Designing a nanobody against a whipworm protein

A lysine on a surface loop stands out in this site, a positive charge among aromatic and other nonpolar side chains. It belongs to the target, the macrophage migration inhibitory factor homolog of Trichuris trichiura. Structures and outcomes alike are computed, not measured, with each effect drawn from comparing predicted interfaces.

Target sequence: MPIFTFSTNVPSENISVDFLKSTSKLIAGMLGKPESYVAVHINGGQKITFGGTDAPAGFGQLLSLGGVGGEKNRSHSAKLFKHLTDGLGIPGNRMYINFVDMRGSDVGYNGSTF

Starting nanobody: QVQLQESGGGLVQAGGSLRLSCVASGRIDDDYDMVWFRQAPGKERKFVAGIERKITFYAESVKGRFTISRDNAKNTVHLQMNSLKPEDTAVYYCFSLDNRTGRQYWGKGTQVTVSS

Structure prediction before any mutation:
Amino acid sequence: MPIFTFSTNVPSENISVDFLKSTSKLIAGMLGKPESYVAVHINGGQKITFGGTDAPAGFGQLLSLGGVGGEKNRSHSAKLFKHLTDGLGIPGNRMYINFVDMRGSDVGYNGSTF
Amino acid sequence: QVQLQESGGGLVQAGGSLRLSCVASGRIDDDYDMVWFRQAPGKERKFVAGIERKITFYAESVKGRFTISRDNAKNTVHLQMNSLKPEDTAVYYCFSLDNRTGRQYWGKGTQVTVSS
């Protein structure tokens, strides 16, 4: 169960469905989970500053039941930042991504919890 | 290091049932995702069913016909396949992900052939 959510001031029209799909494949691959488990939300056109300026920037979270934490996050960060920079044009020093290892009891799905 | 061994494949007529088993050589617990994939000749490997903790997931094409279950005490995962169709013919692979380390383990596969 991975969830990737990301907010950016990059215009919404510059964020394609194909980019959402490629982000979904990236998340599945880097966590080793079936892509059918992955949810991706990228919200463009947002009012954001980073370091006091409104140049391209973004922030988000990768939430997962396992597969994140410790040294693994260094590899995840490298892959996600490259993907977001390549696809959205946001420099790596103008993004933050929070990695969250979730407890099963805190995650609902289909009327129950994990 | 976990090794996975599938069993229970074979030839069955359409409408029939098979039960696949996947036995792990080491302890598997709730930090291990267990998944069945299948690959038909000339096609890409596709997700069939999976268990993450106590939640089960199914490909749309098998919902209501297949049931995944696990027995952590026996280090075993099962796939009960009912109402089998010729399009279910494939090699079925057991897959395990250790969420603590990121290590991935694949079984060697078991052939399922459904004749019309």

Numbering runs sequentially along each chain, with no antibody scheme. The lysine is target Lys33, and the nanobody meets it with all three of its binding loops, CDR1, CDR2 and CDR3. Each trial mutates the incumbent, the best design so far, and is compared with it.

Do I51V and T101P together increase binding, decrease it or leave it unchanged? The prediction is a decrease. Binder Ile51 in CDR2 only grazes target Tyr37, and Thr101 in CDR3 only grazes target Lys72, yet the variant cannot be placed reliably. Such light contacts explain little, though proline may restrict the loop's shape.

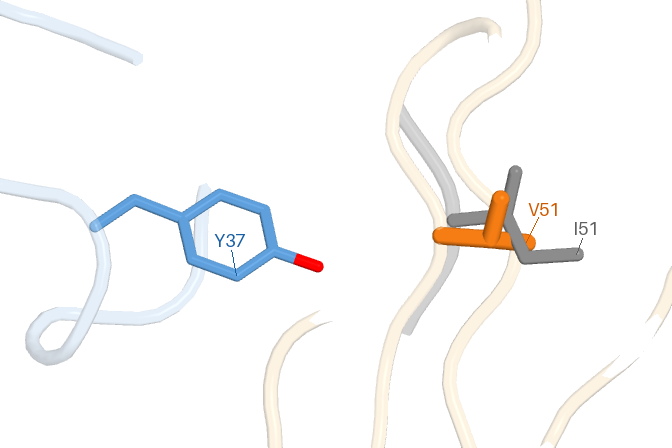
I51V near target Tyr37, with the old side chain gray, the new one orange and target residues blue. Dashes in these pictures mark polar contacts in a single prediction; some don't hold up in repeat predictions, and the text doesn't count them.

Would you keep a variant with E52Y and G102Y? Drop it; predicted binding suffers greatly. In CDR2, Glu52 forms a salt bridge with target Lys33, hydrogen-bonds to the Met1 backbone and lies against Met1, Tyr37, Leu65 and Phe114. Binder Gly102 has no steady partner. The double mutant's position is uncertain, possibly because tyrosine is bulky and lacks glutamate's charge.

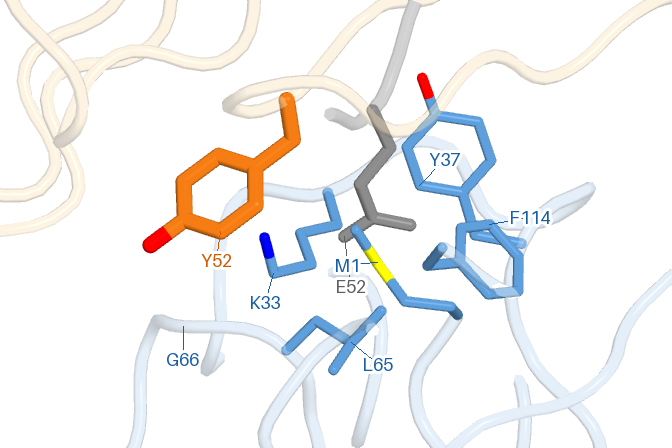
E52Y among target Met1, Lys33, Tyr37, Leu65 and Phe114.

Do G50A and F95H strengthen the nanobody's hold? No, it is modelled as much weaker. Binder Gly50 in CDR2 brushes target Tyr37, and Phe95 in CDR3 brushes target Gly32. No dependable arrangement emerges afterward, and these faint contacts do not reveal which mutation matters.

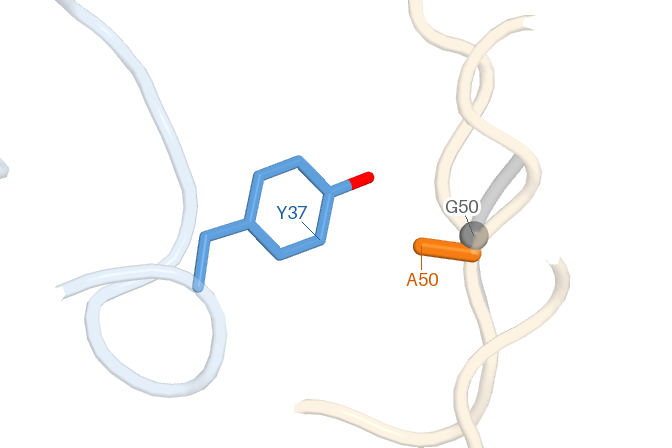
G50A beside target Tyr37.

Which way does L97Q move binding? Down, by prediction. Leu97 in CDR3 rests against target Gly32 and Lys33, while the glutamine variant finds no clear placement. A lysine's stem is hydrocarbon, so a nonpolar neighbor probably suits it better than an amide.

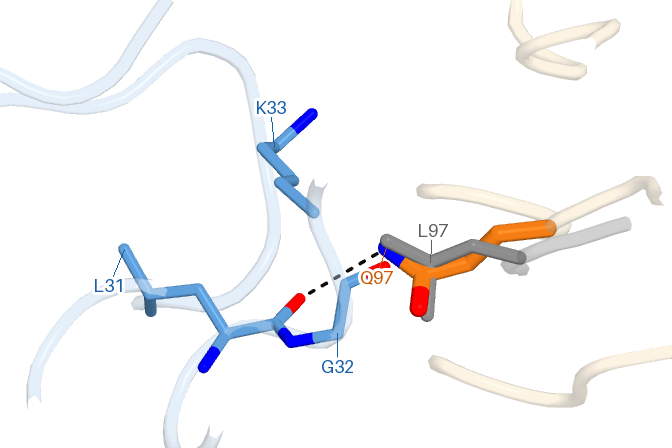
L97Q near target Leu31, Gly32 and Lys33.

Is R103D worth keeping? No; expected binding falls sharply. Arg103 in CDR3 makes no lasting contact with the target, yet reversing its charge leaves the complex poorly defined. The contacts do not account for this.

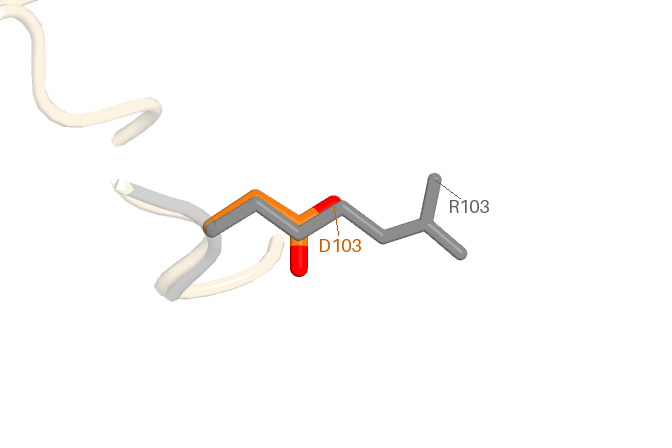
R103D overlaid on the earlier design's pose, with no target residue close enough to draw.

Do D33A and F57Y tighten the grip? No, the predicted grip is far weaker. Binder Asp33 in CDR1 forms a salt bridge with target Lys33, and Phe57 in CDR2 sits against target Tyr37, Tyr109 and Phe114. The variant's contacts are uncertain. Alanine cannot pair with lysine, whereas tyrosine preserves the ring, making D33A the likelier suspect.

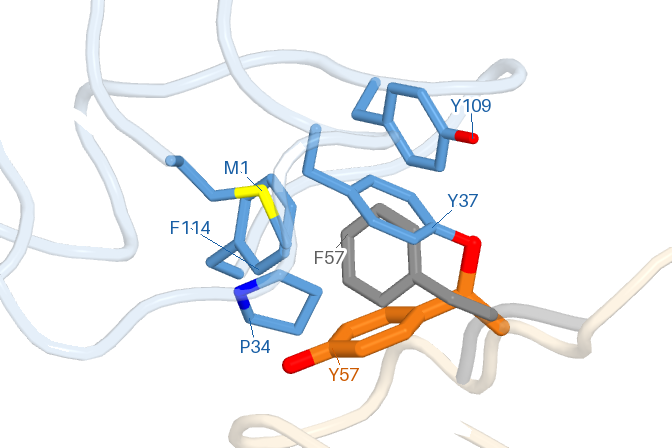
F57Y with target Tyr37, Tyr109 and Phe114.

How would you classify the effect of G50S with L97I? It is a large computed decrease, with no trustworthy placement. Serine adds a side chain near target Tyr37. Isoleucine stays nonpolar but branches closer to the backbone than the leucine covering target Gly32 and Lys33. Either might spoil the fit.

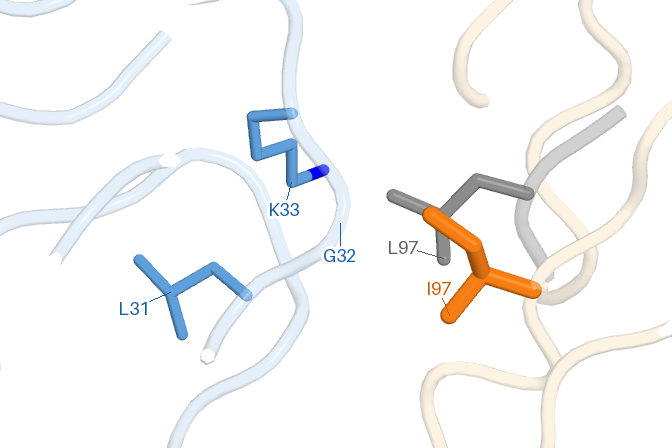
L97I beside target Leu31, Gly32 and Lys33.

Should I55F with N99H be kept or dropped? Dropped, as predicted binding suffers badly. Ile55 in CDR2 nestles against target Tyr109, Thr113 and Phe114. Asn99 in CDR3 hydrogen-bonds to target Lys33, touches Gly66 and makes a backbone-to-backbone hydrogen bond with Gly67. The variant never settles convincingly, perhaps because one or both rings are too bulky.

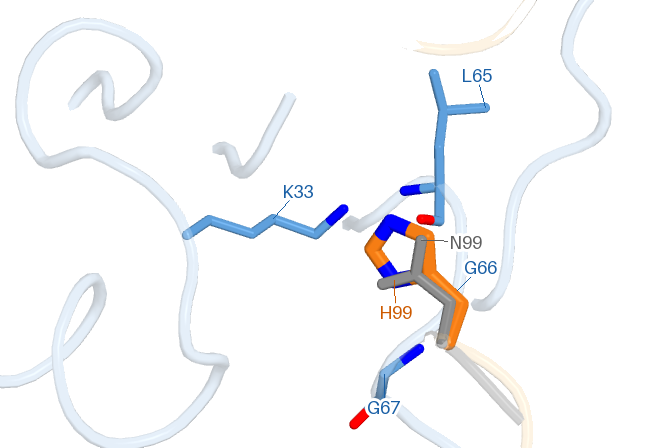
N99H overlaid on the earlier pose, near target Lys33, Gly66 and Gly67.

Do F57D and N99T strengthen binding? No, the model has it much weaker and the geometry unresolved. Aspartate replaces a ring with a charge beside the target's aromatic residues, while threonine may not reach target Lys33 as asparagine does. Their effects cannot be separated.

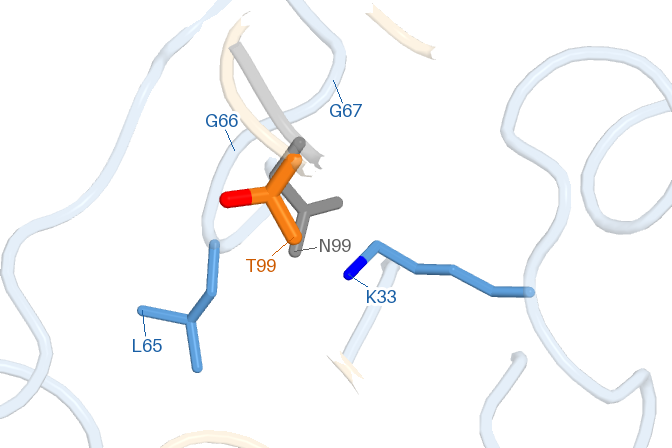
N99T superimposed on the earlier pose, with target Lys33, Gly66 and Gly67.

Does binding rise, fall or hold with R53L and N99S? It is predicted to fall steeply. Arg53 in CDR2 leans on target Phe114, and Asn99 bonds to target Lys33. The new contacts cannot be read with confidence, but serine may be too short to preserve that bond.

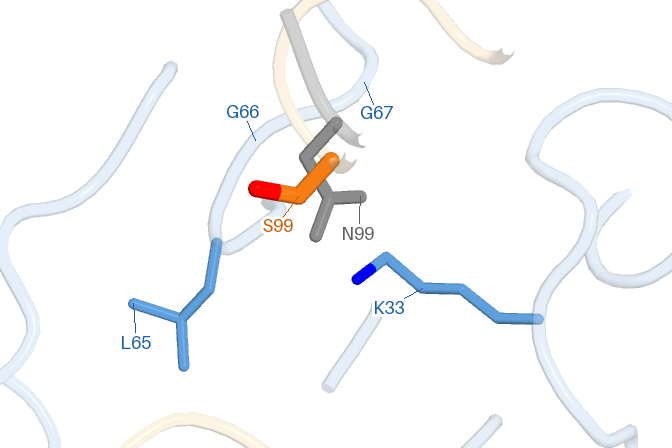
N99S laid onto the earlier pose, beside target Lys33, Gly66 and Gly67.

Would you carry D33S and R100Y forward? No; computed binding is far poorer, with no reliable structure. Serine removes a negative partner of target Lys33, a plausible cause. Arg100 in CDR3 bonds to target Lys72 through backbone, so the cost of changing its side chain is less clear.

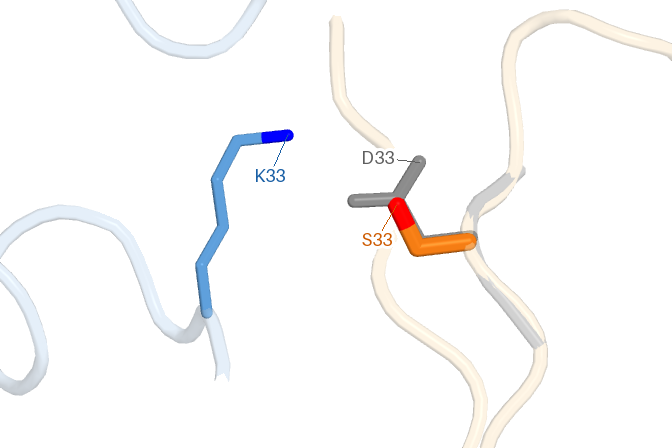
D33S overlaid on the earlier pose, facing target Lys33.

Does E52R give a firmer hold? No, a much weaker one is predicted, and the placement becomes uncertain. Arginine puts a longer, positive side chain where glutamate pairs with target Lys33 and bonds to the Met1 backbone. Repulsion and crowding are both plausible.

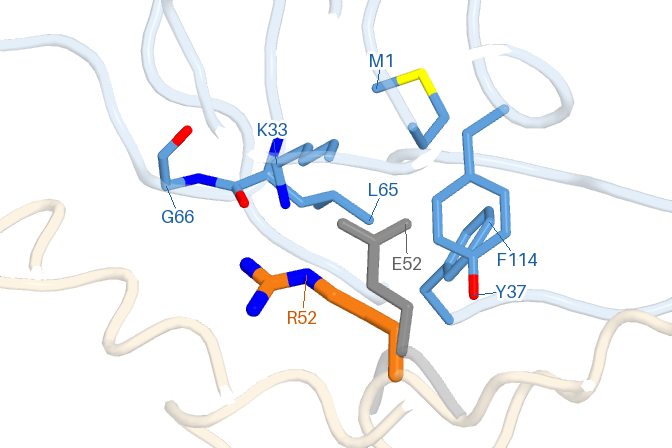
E52R superimposed on the earlier pose, among target Met1, Lys33, Leu65 and Phe114.

What do D33E and G50A do to binding? They greatly decrease it in the model, leaving no credible arrangement. Glutamate keeps the charge facing target Lys33 but reaches farther, and alanine adds a methyl near target Tyr37. Charge alone seems insufficient, though either mutation could be responsible.

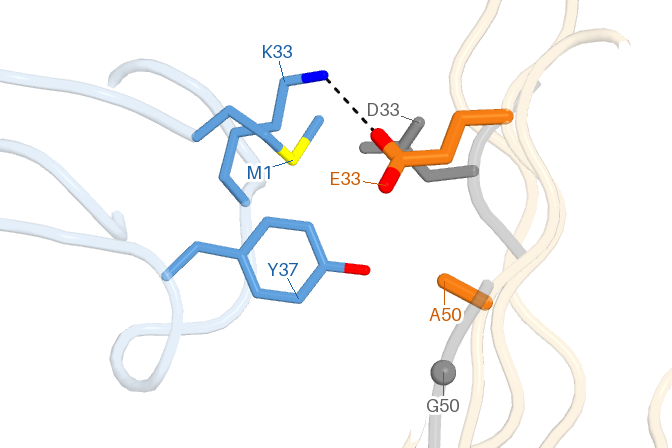
D33E and G50A with target Met1, Lys33 and Tyr37.

Keep or drop E52S with R53A? Drop it; expected binding is much worse and the docking unclear. Both side chains shrink, giving up the salt bridge from binder position 52 to target Lys33 and probably some coverage of target Phe114.

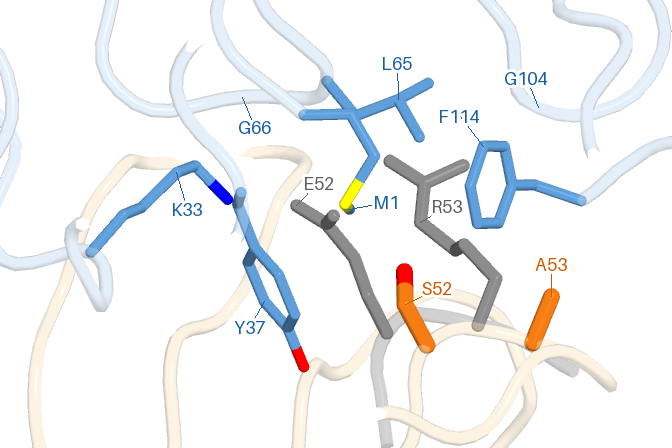
E52S and R53A near target Met1, Lys33, Leu65 and Phe114.

Does R53L alone strengthen the hold? Yes, predicted binding improves, and this variant becomes the incumbent. Arginine touches target Phe114, while leucine touches both Phe114 and Leu65. A nonpolar side chain seems better suited to this greasy patch. The result also implicates N99S in the earlier loss with R53L.

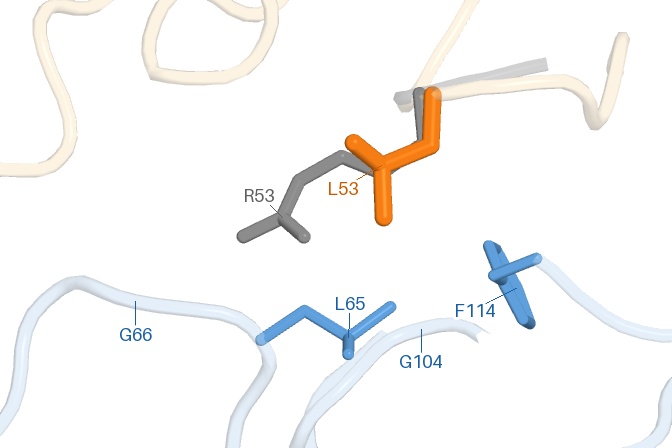
R53L beside target Leu65 and Phe114.

Is binding increased, decreased or unchanged by V35I? Essentially unchanged, by prediction. Valine and isoleucine at this CDR1 position both rest on target Pro34, and the extra carbon finds no new partner. The incumbent retains valine.

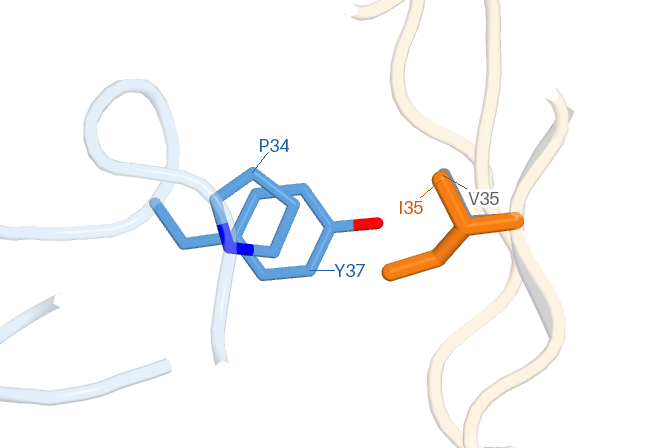
V35I next to target Pro34 and Tyr37.

Would you keep L53Q? Drop it; modelled binding suffers greatly. Leucine's contacts with target Leu65 and Phe114 give way to an ill-defined complex. An amide probably suits this patch poorly, whereas even the original arginine offers a longer hydrocarbon stem.

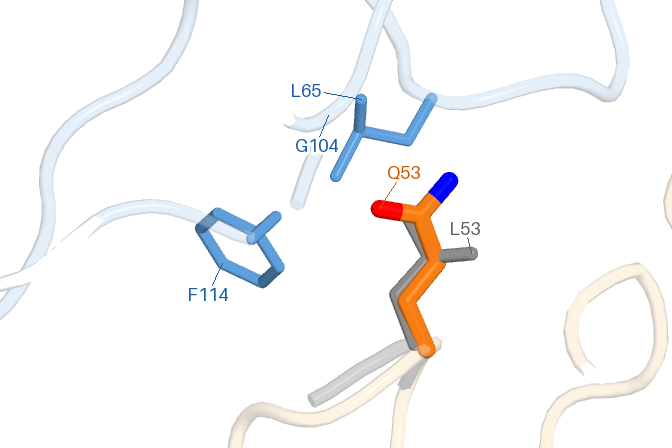
L53Q overlaid on the earlier pose, near target Leu65 and Phe114.

Do F57Y and R100K strengthen binding? Yes, it is predicted to be stronger, and both mutations join Leu53 in the incumbent. Binder Tyr57 keeps phenylalanine's contacts with target Tyr37, Tyr109 and Phe114, and Lys100 keeps the backbone hydrogen bond to target Lys72. These unchanged contacts do not explain the gain, and neither mutation can claim it alone.

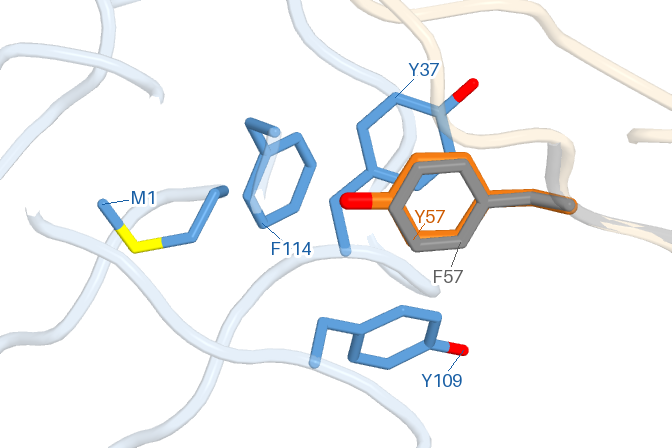
F57Y among target Tyr37, Tyr109 and Phe114.

The best design overall carries R53L, F57Y and R100K. It is predicted to bind far better than the start, with moderate confidence in its interface. In this structure, binder Leu53 and Lys54 both touch target Phe114, while leucine's contact with Leu65 no longer appears.

Final nanobody: QVQLQESGGGLVQAGGSLRLSCVASGRIDDDYDMVWFRQAPGKERKFVAGIELKITYYAESVKGRFTISRDNAKNTVHLQMNSLKPEDTAVYYCFSLDNKTGRQYWGKGTQVTVSS

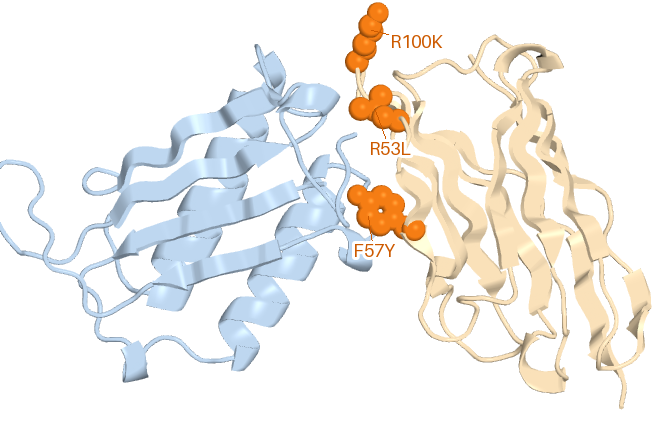
The final complex, with the target pale blue, the binder pale orange and side chains that differ from the start as orange spheres.

What does this target want from a binder? The predictions favor surrounding target Lys33 with the binder's acidic Asp33 and Glu52, the amide of Asn99 and nonpolar Leu97. Against the patch formed by target Tyr37, Tyr109 and Phe114, they favor leucine at binder position 53, isoleucine at 55 and an aromatic ring at 57, with tyrosine there and lysine at 100 supported as a pair. Target Pro34 accepts valine or isoleucine at binder position 35, alongside framework Phe47. Backbone hydrogen bonds from CDR3 to target Gly67 and Lys72 complete the interface.

The predictions disfavor arginine at binder position 52, glutamine at 53 or 97, serine at 99 and, for unexplained reasons, aspartate at 103. Every variant that alters binder Asp33 or Gly50 also fares poorly, though always with a second mutation, so the case for preserving those residues is less direct.